# Substitutions in a minibinder against ribosomal protein bL21

A glutamine stood out at the modelled binding site on large ribosomal subunit protein bL21, offering both its side chain and its strand backbone for hydrogen bonding. The site also included a hydrophobic patch of isoleucine and leucine, and a loop bearing an aspartate. All structures and outcomes here were computed, not measured.

Target sequence: MVYAIVRAGGRQEKVSVGDFVTLNRVAGGAGSTIELPALLLVDGDKITTAAADLAKVTVTAEILQDLRGPKIVIQKFKNKTGYKKRQGHRQELTKVKITGIK

Starting binder, 93 residues: DPELELLLRRIVRAYLEDIGDPSPVTLDSFDVTKAGVVAFFYLSDGSRIVMNIDGGPHPNYFLVRILDENRDDPSDIRARLDKDGRPTLEFLN

Predicted complex (target, then binder):
């Protein structure tokens, strides 16, 4: 089984070819290809950890769409103790598909 | 293998204590290969730690690399067990 650990959008993700991964927003439109830096590669009984070797590893992903996290809306009721103020908040994300680990 | 799980938990706890992070940590999963072990942990805030224990012949220590999501650089560590199985960590970088 082949997988890599990548750093994307400040997170570490375990990825294999064909995985759908949601990252913090990255630049590029749908259909664009991006490369993710590999931090570790597992290829069957081989584990690659040396920086010089990892620099040769290319993890590619295709941007599928920009997403927003769920909008949290809390309705305020007058005179109701503990009710939170209505607030719109969304995390900006990007859904990608891992297309290659080479 | 409960002995491997205990080793993994002890090393990651020792790492967190050494860097001064009291966060609880959960062992999510691990893969055992001829080249070594790759273990996956989560902290209480959802941060990921990945730990690789090298499978090479190291008779007196475990050679460990830790990829901490909250740090920019990996930690390369020699972990030596005392007679009670508790690890002492020597950071190599």
């Amino acid at each position: 089984m082949v997988y890599a650990i990548v750093r994307a959008g400040g997170r570490q993700e375990k990825v294999s070819v064909g995985d759908f991964v949601t990252l913090n927003r990255v630049a590029g439109g749908a259909g664009s290809t991006i490369e993710l830096p590999a931090l570790l590669l597992v290829d069957g009984d081989k584990i690659t950890t040396a920086a010089a070797d990892l620099a040769k590893v290319t993890v590619t992903a295709e941007i599928l769409q920009d997403l927003r996290g769920p909008k949290i809306v809390i309705q305020k009721f007058k005179n109701k103790t503990g009710y939170k103020k209505r607030q719109g908040h969304r995390q900006e994300l990007t859904k990608v598909k891992i297309t290659g680990i080479k | 293998d409960p002995e491997l799980e205990l080793l993994l938990r002890r090393i990651v706890r020792a790492y967190l204590e050494d860097i001064g992070d009291p966060s609880p940590v959960t062992l999510d999963s691990f893969d055992v290969t001829k080249a070594g072990v790759v273990a996956f942990f989560y902290l209480s805030d959802g941060s990921r730690i990945v730990m690789n224990i090298d499978g090479g012949p190291h008779p007196n220590y475990f050679l460990v690399r830790i990829l901490d999501e909250n740090r920019d650089d990996p930690s390369d560590i020699r972990a030596r067990l005392d007679k009670d199985g508790r690890p002492t960590l020597e950071f190599l970088n």

In the starting model, binder Val38, Phe40, Val50 and Leu67 covered the patch formed by target Ile5, Leu39, Leu40 and Ile47. Binder Arg48, Leu67 and Glu69 met the target's glutamine, Gln12, while binder Asp31 and Lys34 hydrogen-bonded to target Tyr3 and Asp45, respectively. Each step was made on, and compared with, the best design so far, called the template.

## Step 1: Ala35 to Ser

With Ala35 changed to Ser, the design was predicted to bind slightly better and became the template. The binder's loop alanine had only rested against target Lys46 and Ile47. Serine stayed against Ile47 and hydrogen-bonded to the backbone of target Asp45 through both its hydroxyl and its own backbone, which probably helped fasten the loops together.

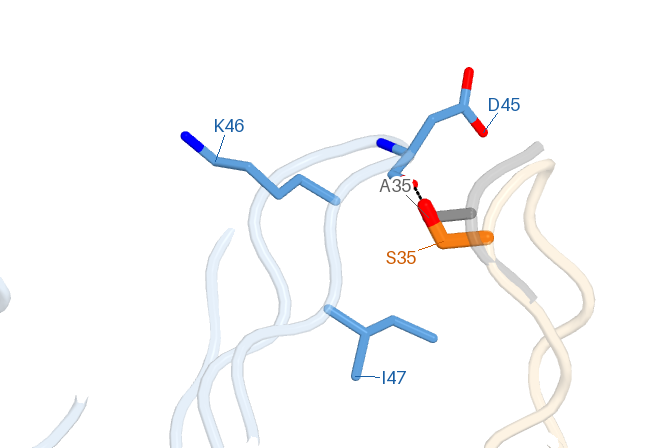
Ala35 to Ser, with the old side chain in gray, the new one in orange, and target Asp45, Lys46 and Ile47 in blue. The close-ups each come from a single predicted structure, whose polar contacts are dashed; only those that persist from model to model count as bonds in the text.

## Step 2: Val50 to Glu

Val50 to Glu was predicted to bind far worse and was discarded. The valine, on the binder's third strand, had packed against target Ile5, whereas the glutamate variant could not be placed reliably. The likely cost was burying a charge against a hydrophobic surface.

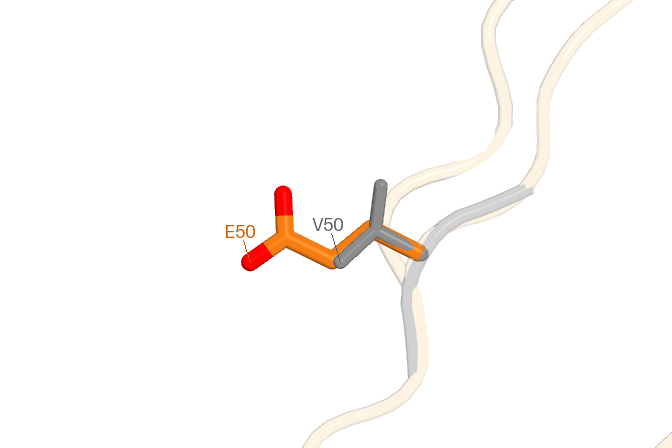
Val50 to Glu, with the old binder laid onto the new pose and no target residue near enough to draw.

## Step 3: Leu6 to Arg, Thr33 to Asn, Ala79 to Val

Combining Leu6 to Arg, Thr33 to Asn and Ala79 to Val gave a design predicted to bind far worse, so the template stood. Only position 33, on the binder's first strand, touched the target steadily. Asparagine there added a hydrogen bond to the target Gly44 backbone, while binder Lys34 traded its backbone bond to target Asp45 for a salt bridge. Disturbed loop pairing may explain the loss, although no substitution was isolated.

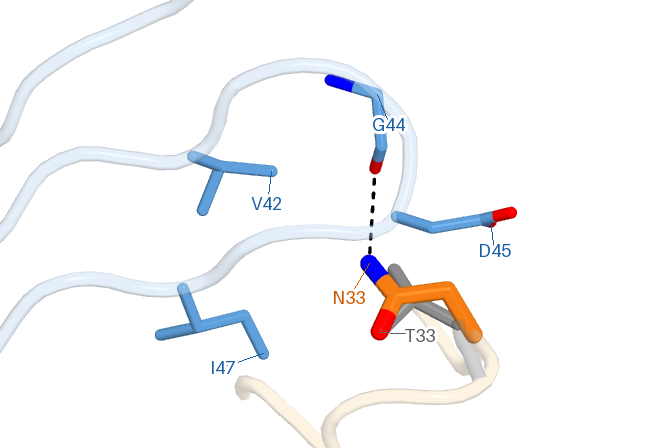
Thr33 to Asn beside target Val42, Gly44, Asp45 and Ile47.

## Step 4: Leu6 to Arg, Arg48 to Lys, Asp68 to His

Leu6 to Arg, Arg48 to Lys and Asp68 to His were together predicted to bind better, and all were carried forward. On the binder's third strand, Arg48 had only grazed target Gln12; lysine hydrogen-bonded to its backbone and formed a salt bridge with target Glu13. On the fourth strand, His68 made a backbone hydrogen bond to target Arg7. Binder Arg6, in the helix, had no lasting contact. The new polar links plausibly supplied the gain, but their shares could not be separated.

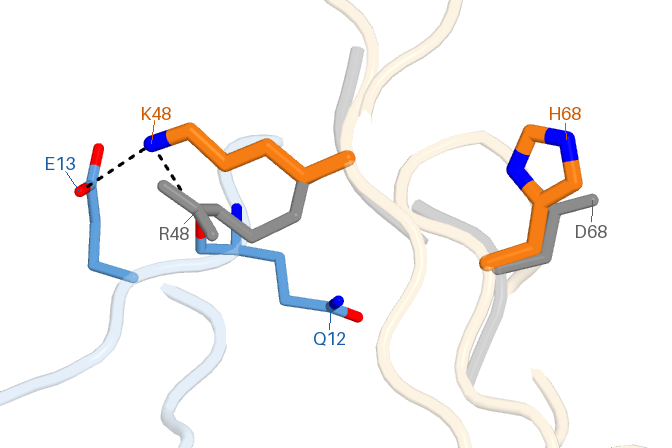
Arg48 to Lys and Asp68 to His, with target Gln12 and Glu13.

## Step 5: Ser35 to Glu, His68 to Asp

The variant carrying Ser35 to Glu and His68 to Asp was predicted to bind worse and was set aside. Glutamate kept the backbone pairing with target Asp45 but lost serine's side-chain bond there, bonding instead to the target Ile47 backbone. Binder Lys48 also lost its hydrogen bond to target Gln12. New contacts, including one from binder Asp68 to target Tyr83, apparently did not compensate.

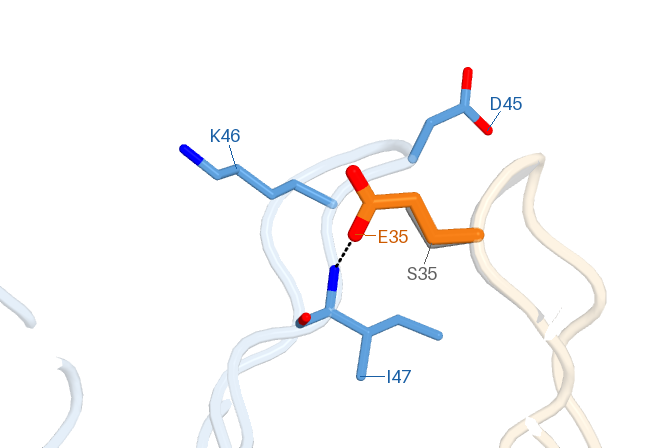
Ser35 to Glu near target Asp45, Lys46 and Ile47, with the old binder laid onto the new pose.

## Step 6: Val12 to Ala, Val50 to Thr, Asp73 to Glu

Predicted binding stayed about the same after Val12 to Ala, Val50 to Thr and Asp73 to Glu, and the template was retained. Binder positions 12 and 73 made no steady target contact. Thr50 only brushed target Ile5, and binder Leu67 lost its packing there. Being uncharged and shaped like valine, threonine seemed tolerable where glutamate had not been.

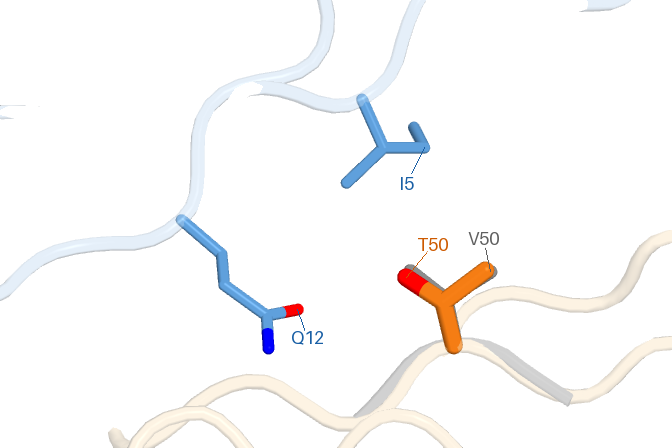
Val50 to Thr, with target Ile5 and Gln12.

## Step 7: Asp54 to Phe, Arg65 to Phe

Asp54 to Phe with Arg65 to Phe was predicted to bind far worse, and neither was kept. Arg65, on the binder's fourth strand, had lain against target Thr49 and hydrogen-bonded to its backbone, while binder Asp54 had no regular partner. A phenyl ring cannot make that bond, but the new pose was too uncertain to establish a cause.

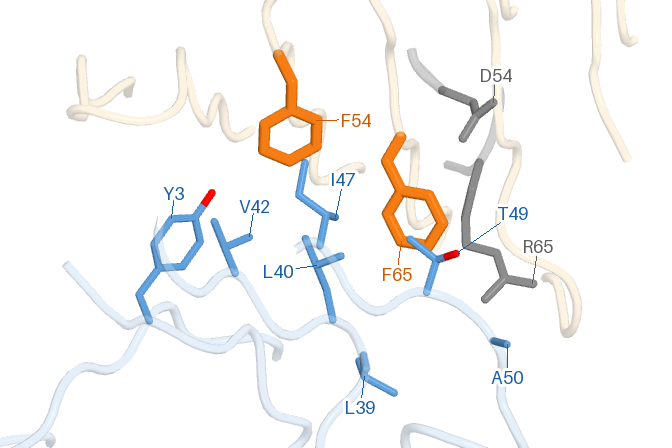
Asp54 to Phe and Arg65 to Phe, with target residues including Leu39, Leu40, Ile47 and Thr49.

## Step 8: Asp54 to Phe, Arg65 to Phe, Arg80 to Tyr

A design with Asp54 to Phe, Arg65 to Phe and Arg80 to Tyr was predicted to bind far worse and was dropped. Binder Phe54 and Phe65 reached target Ile47 and Thr49, respectively, while Tyr80 found no steady partner. However, binder Lys34 and Ser35 lost their backbone bonds to target Asp45, and binder Val50 left target Ile5. The aromatic packing may have come at the expense of more useful contacts.

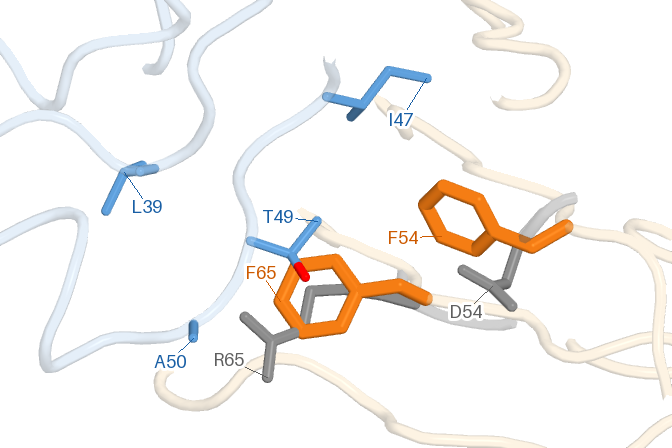
Asp54 to Phe and Arg65 to Phe beside target Leu39, Ile47, Thr49 and Ala50.

## Step 9: Ser35 to Ala, Phe62 to Ile

After Ser35 to Ala and Phe62 to Ile, the design was predicted to bind worse, leaving the template unchanged. Alanine still touched target Lys46 and Ile47 but gave up the hydrogen bonds to target Asp45. Binder position 62 had no steady contact in either form. The result mirrored step 1 and supported a role for the serine hydroxyl.

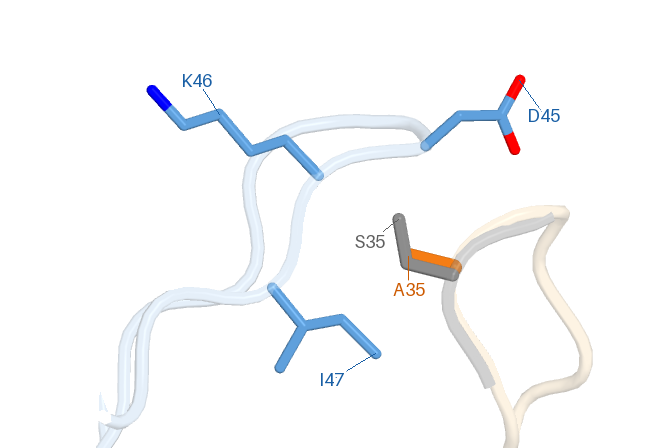
Ser35 to Ala, with target Asp45, Lys46 and Ile47.

## Step 10: Thr33 to Val, Val50 to Thr, Asp54 to Phe

Thr33 to Val, Val50 to Thr and Asp54 to Phe were jointly predicted to bind worse and were not adopted. Binder Val33 packed against target Asp45 and Ile47, but Thr50 and Phe54 made only glancing contacts. Binder Phe40 and Leu67 both came off target Ile5. Thinner coverage of the hydrophobic patch was a plausible cause, though step 6 argued against blaming threonine alone.

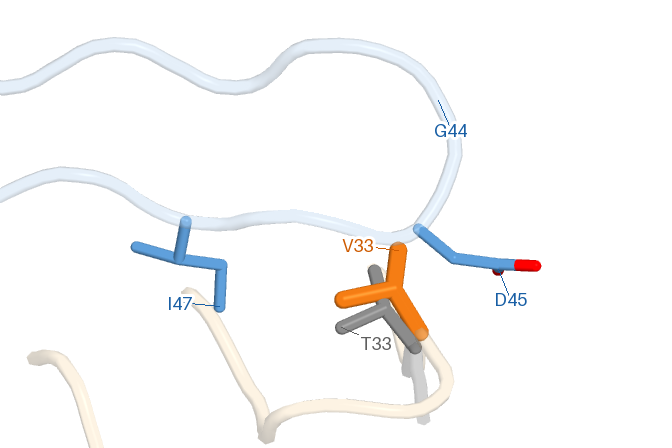
Thr33 to Val beside target Gly44, Asp45 and Ile47.

## Step 11: Lys34 to Arg, Val50 to Asp, His68 to Asp

With Lys34 to Arg, Val50 to Asp and His68 to Asp, the design was predicted to bind far worse and was rejected. The original residues had contacted target Asp45, Ile5 and Arg7, respectively; the variant had no dependable pose. By analogy with step 2, the carboxylate at binder position 50 was the leading suspect.

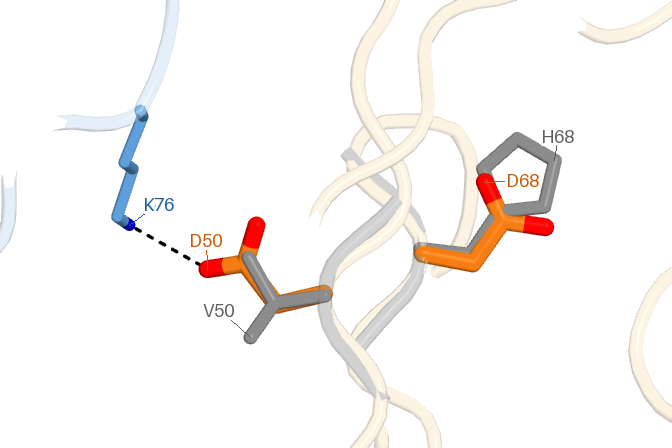
Val50 to Asp and His68 to Asp, with target Lys76 and the old binder laid onto the new pose.

## Step 12: Lys48 to Asn, Asp72 to Gln

Lys48 to Asn with Asp72 to Gln was predicted to bind slightly better, and both entered the template. Asparagine gave up the salt bridge to target Glu13 but hydrogen-bonded to both the backbone and side chain of target Gln12. An amide can donate and accept, which probably suited this partner. Binder Glu69 also regained a salt bridge to target Arg11 seen in the starting model. Binder Gln72, in a loop, had no steady contact, although an indirect effect remained possible.

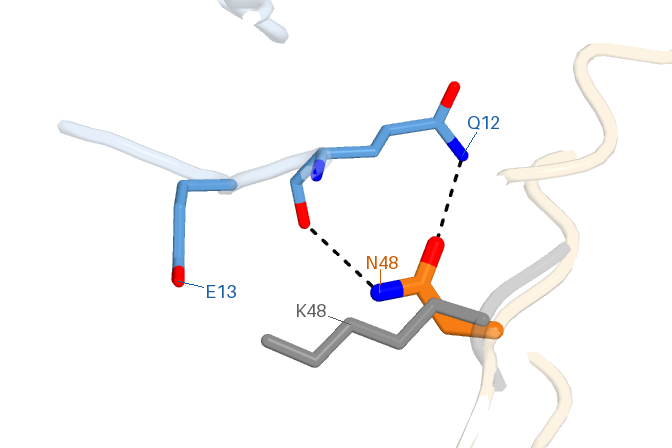
Lys48 to Asn, with target Gln12 and Glu13.

## Step 13: Asp31 to Phe, Asn48 to Gln, Glu69 to Ser

The combination of Asp31 to Phe, Asn48 to Gln and Glu69 to Ser was predicted to bind far worse and went no further. It altered the binder's links to target Tyr3, Gln12 and Arg11 at once, and no reliable pose emerged. Phenylalanine lacks aspartate's hydrogen-bonding group and serine lacks glutamate's charge, so several causes were plausible.

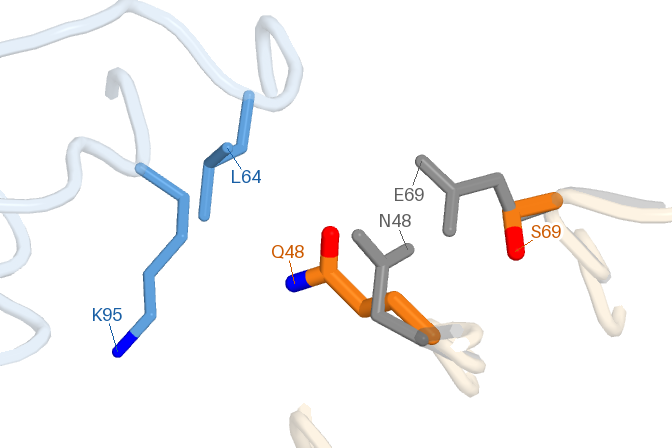
Glu69 to Ser and Asn48 to Gln, with target Leu64 and Lys95 and the old binder laid onto the new pose.

## Step 14: Asp54 to Phe, Arg65 to Phe

Asp54 to Phe with Arg65 to Phe was predicted to bind about as well as the template, which stayed in place. Binder Phe65 packed against target Leu40 and Thr49, perhaps offsetting arginine's lost hydrogen bond, while Phe54 made no lasting contact. The same pair had fared far worse in step 7, before binder Asn48 and Gln72 were present. The contacts did not explain that difference.

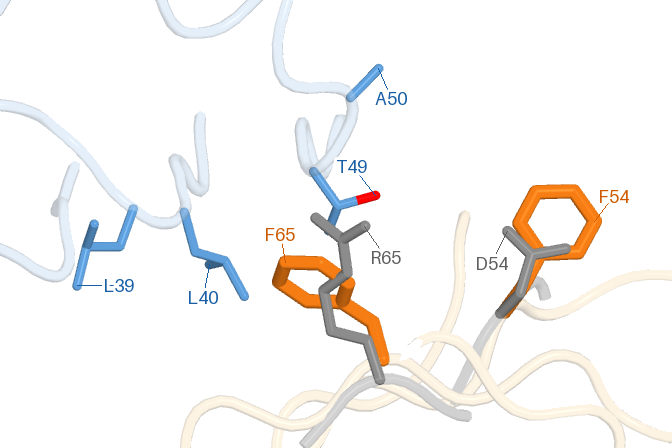
Asp54 to Phe and Arg65 to Phe near target Leu39, Leu40, Thr49 and Ala50.

## Step 15: Asp31 to Met, Glu69 to Gln

Changing Asp31 to Met and Glu69 to Gln produced a design predicted to bind far worse, and it was discarded. Its placement on the target was uncertain. Methionine could not be expected to replace the hydrogen bond to target Tyr3, nor neutral glutamine the salt bridge to target Arg11. As in step 13, both positions changed together, so either could have been responsible.

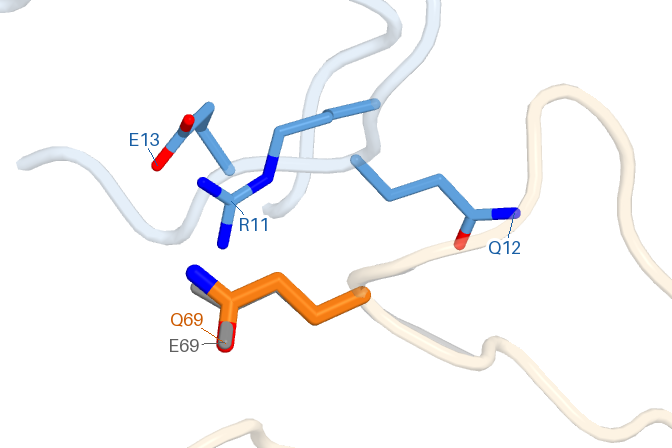
Glu69 to Gln near target Arg11, Gln12 and Glu13, with the old binder laid onto the new pose.

## Step 16: Asn48 to Leu

The Asn48 to Leu variant was predicted to bind far worse and was not kept. Leucine is close to asparagine in size, but its side chain cannot hydrogen-bond to target Gln12, and no trustworthy pose was found. Because this substitution came alone, it gave the clearest suggestion that binder position 48 needed polarity.

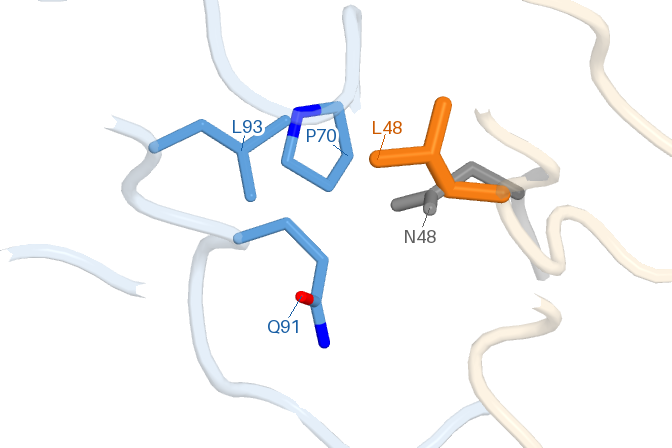
Asn48 to Leu, with target Pro70, Gln91 and Leu93 and the old binder laid onto the new pose.

## Step 17: Thr33 to Asn, Asn48 to Ser, Asn52 to Phe

Together, Thr33 to Asn, Asn48 to Ser and Asn52 to Phe were predicted to bind worse, and the template held. Binder Phe52 gained packing against target Ile47 and Thr49, but Ser48 bonded only to the side chain of target Gln12. Binder Asn33 again bonded to target Gly44, while binder Lys34 and Ser35 lost their backbone bonds to target Asp45. The echo of step 3 suggested that asparagine here unsettled the loop pairing.

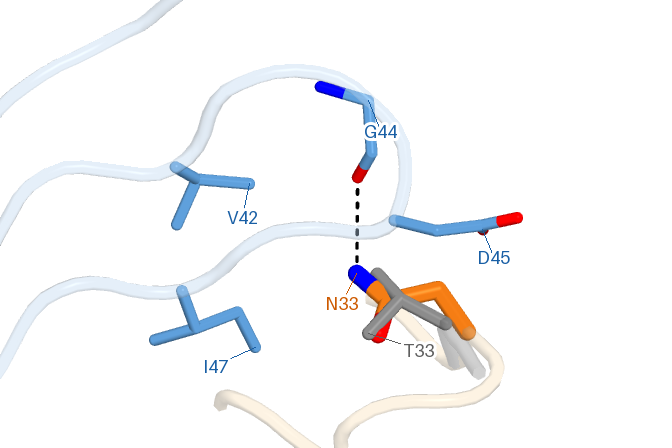
Thr33 to Asn, with target Val42, Gly44, Asp45 and Ile47.

## Final design: Leu6 to Arg, Ala35 to Ser, Arg48 to Asn, Asp68 to His, Asp72 to Gln

The design from step 12 was the best overall. It was predicted to bind far better than the starting binder, with a confidently modelled interface.

Final sequence: DPELERLLRRIVRAYLEDIGDPSPVTLDSFDVTKSGVVAFFYLSDGSNIVMNIDGGPHPNYFLVRILHENRQDPSDIRARLDKDGRPTLEFLN

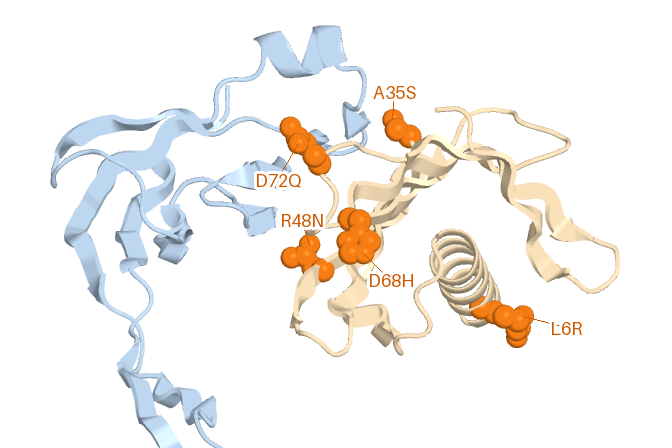
The final complex, with the target in pale blue, the binder in pale orange and side chains that differ from the start as orange spheres.

## What the predictions favored

The favored binder covered target Ile5, Leu39, Leu40 and Ile47 with hydrophobic side chains at positions 38, 40, 50 and 67. Of these, only position 50 was varied: valine suited it, threonine seemed tolerable, and designs with an acidic residue there were predicted to bind far worse.

Around that patch, the predictions favored polar groups able to reach the target backbone, notably a small hydroxyl at binder position 35 for target Asp45 and asparagine at position 48 for target Gln12, where lysine also served. They also favored keeping binder Asp31 and Glu69 opposite target Tyr3 and Arg11, although these were never tested separately.

The changes to avoid were a negative charge at binder position 50, leucine at 48 and, less certainly, asparagine at 33. No design with added aromatic bulk at binder positions 52, 54 or 65 was predicted to bind better, and extra packing did not appear to repay lost hydrogen bonds to the target's Asp45 loop.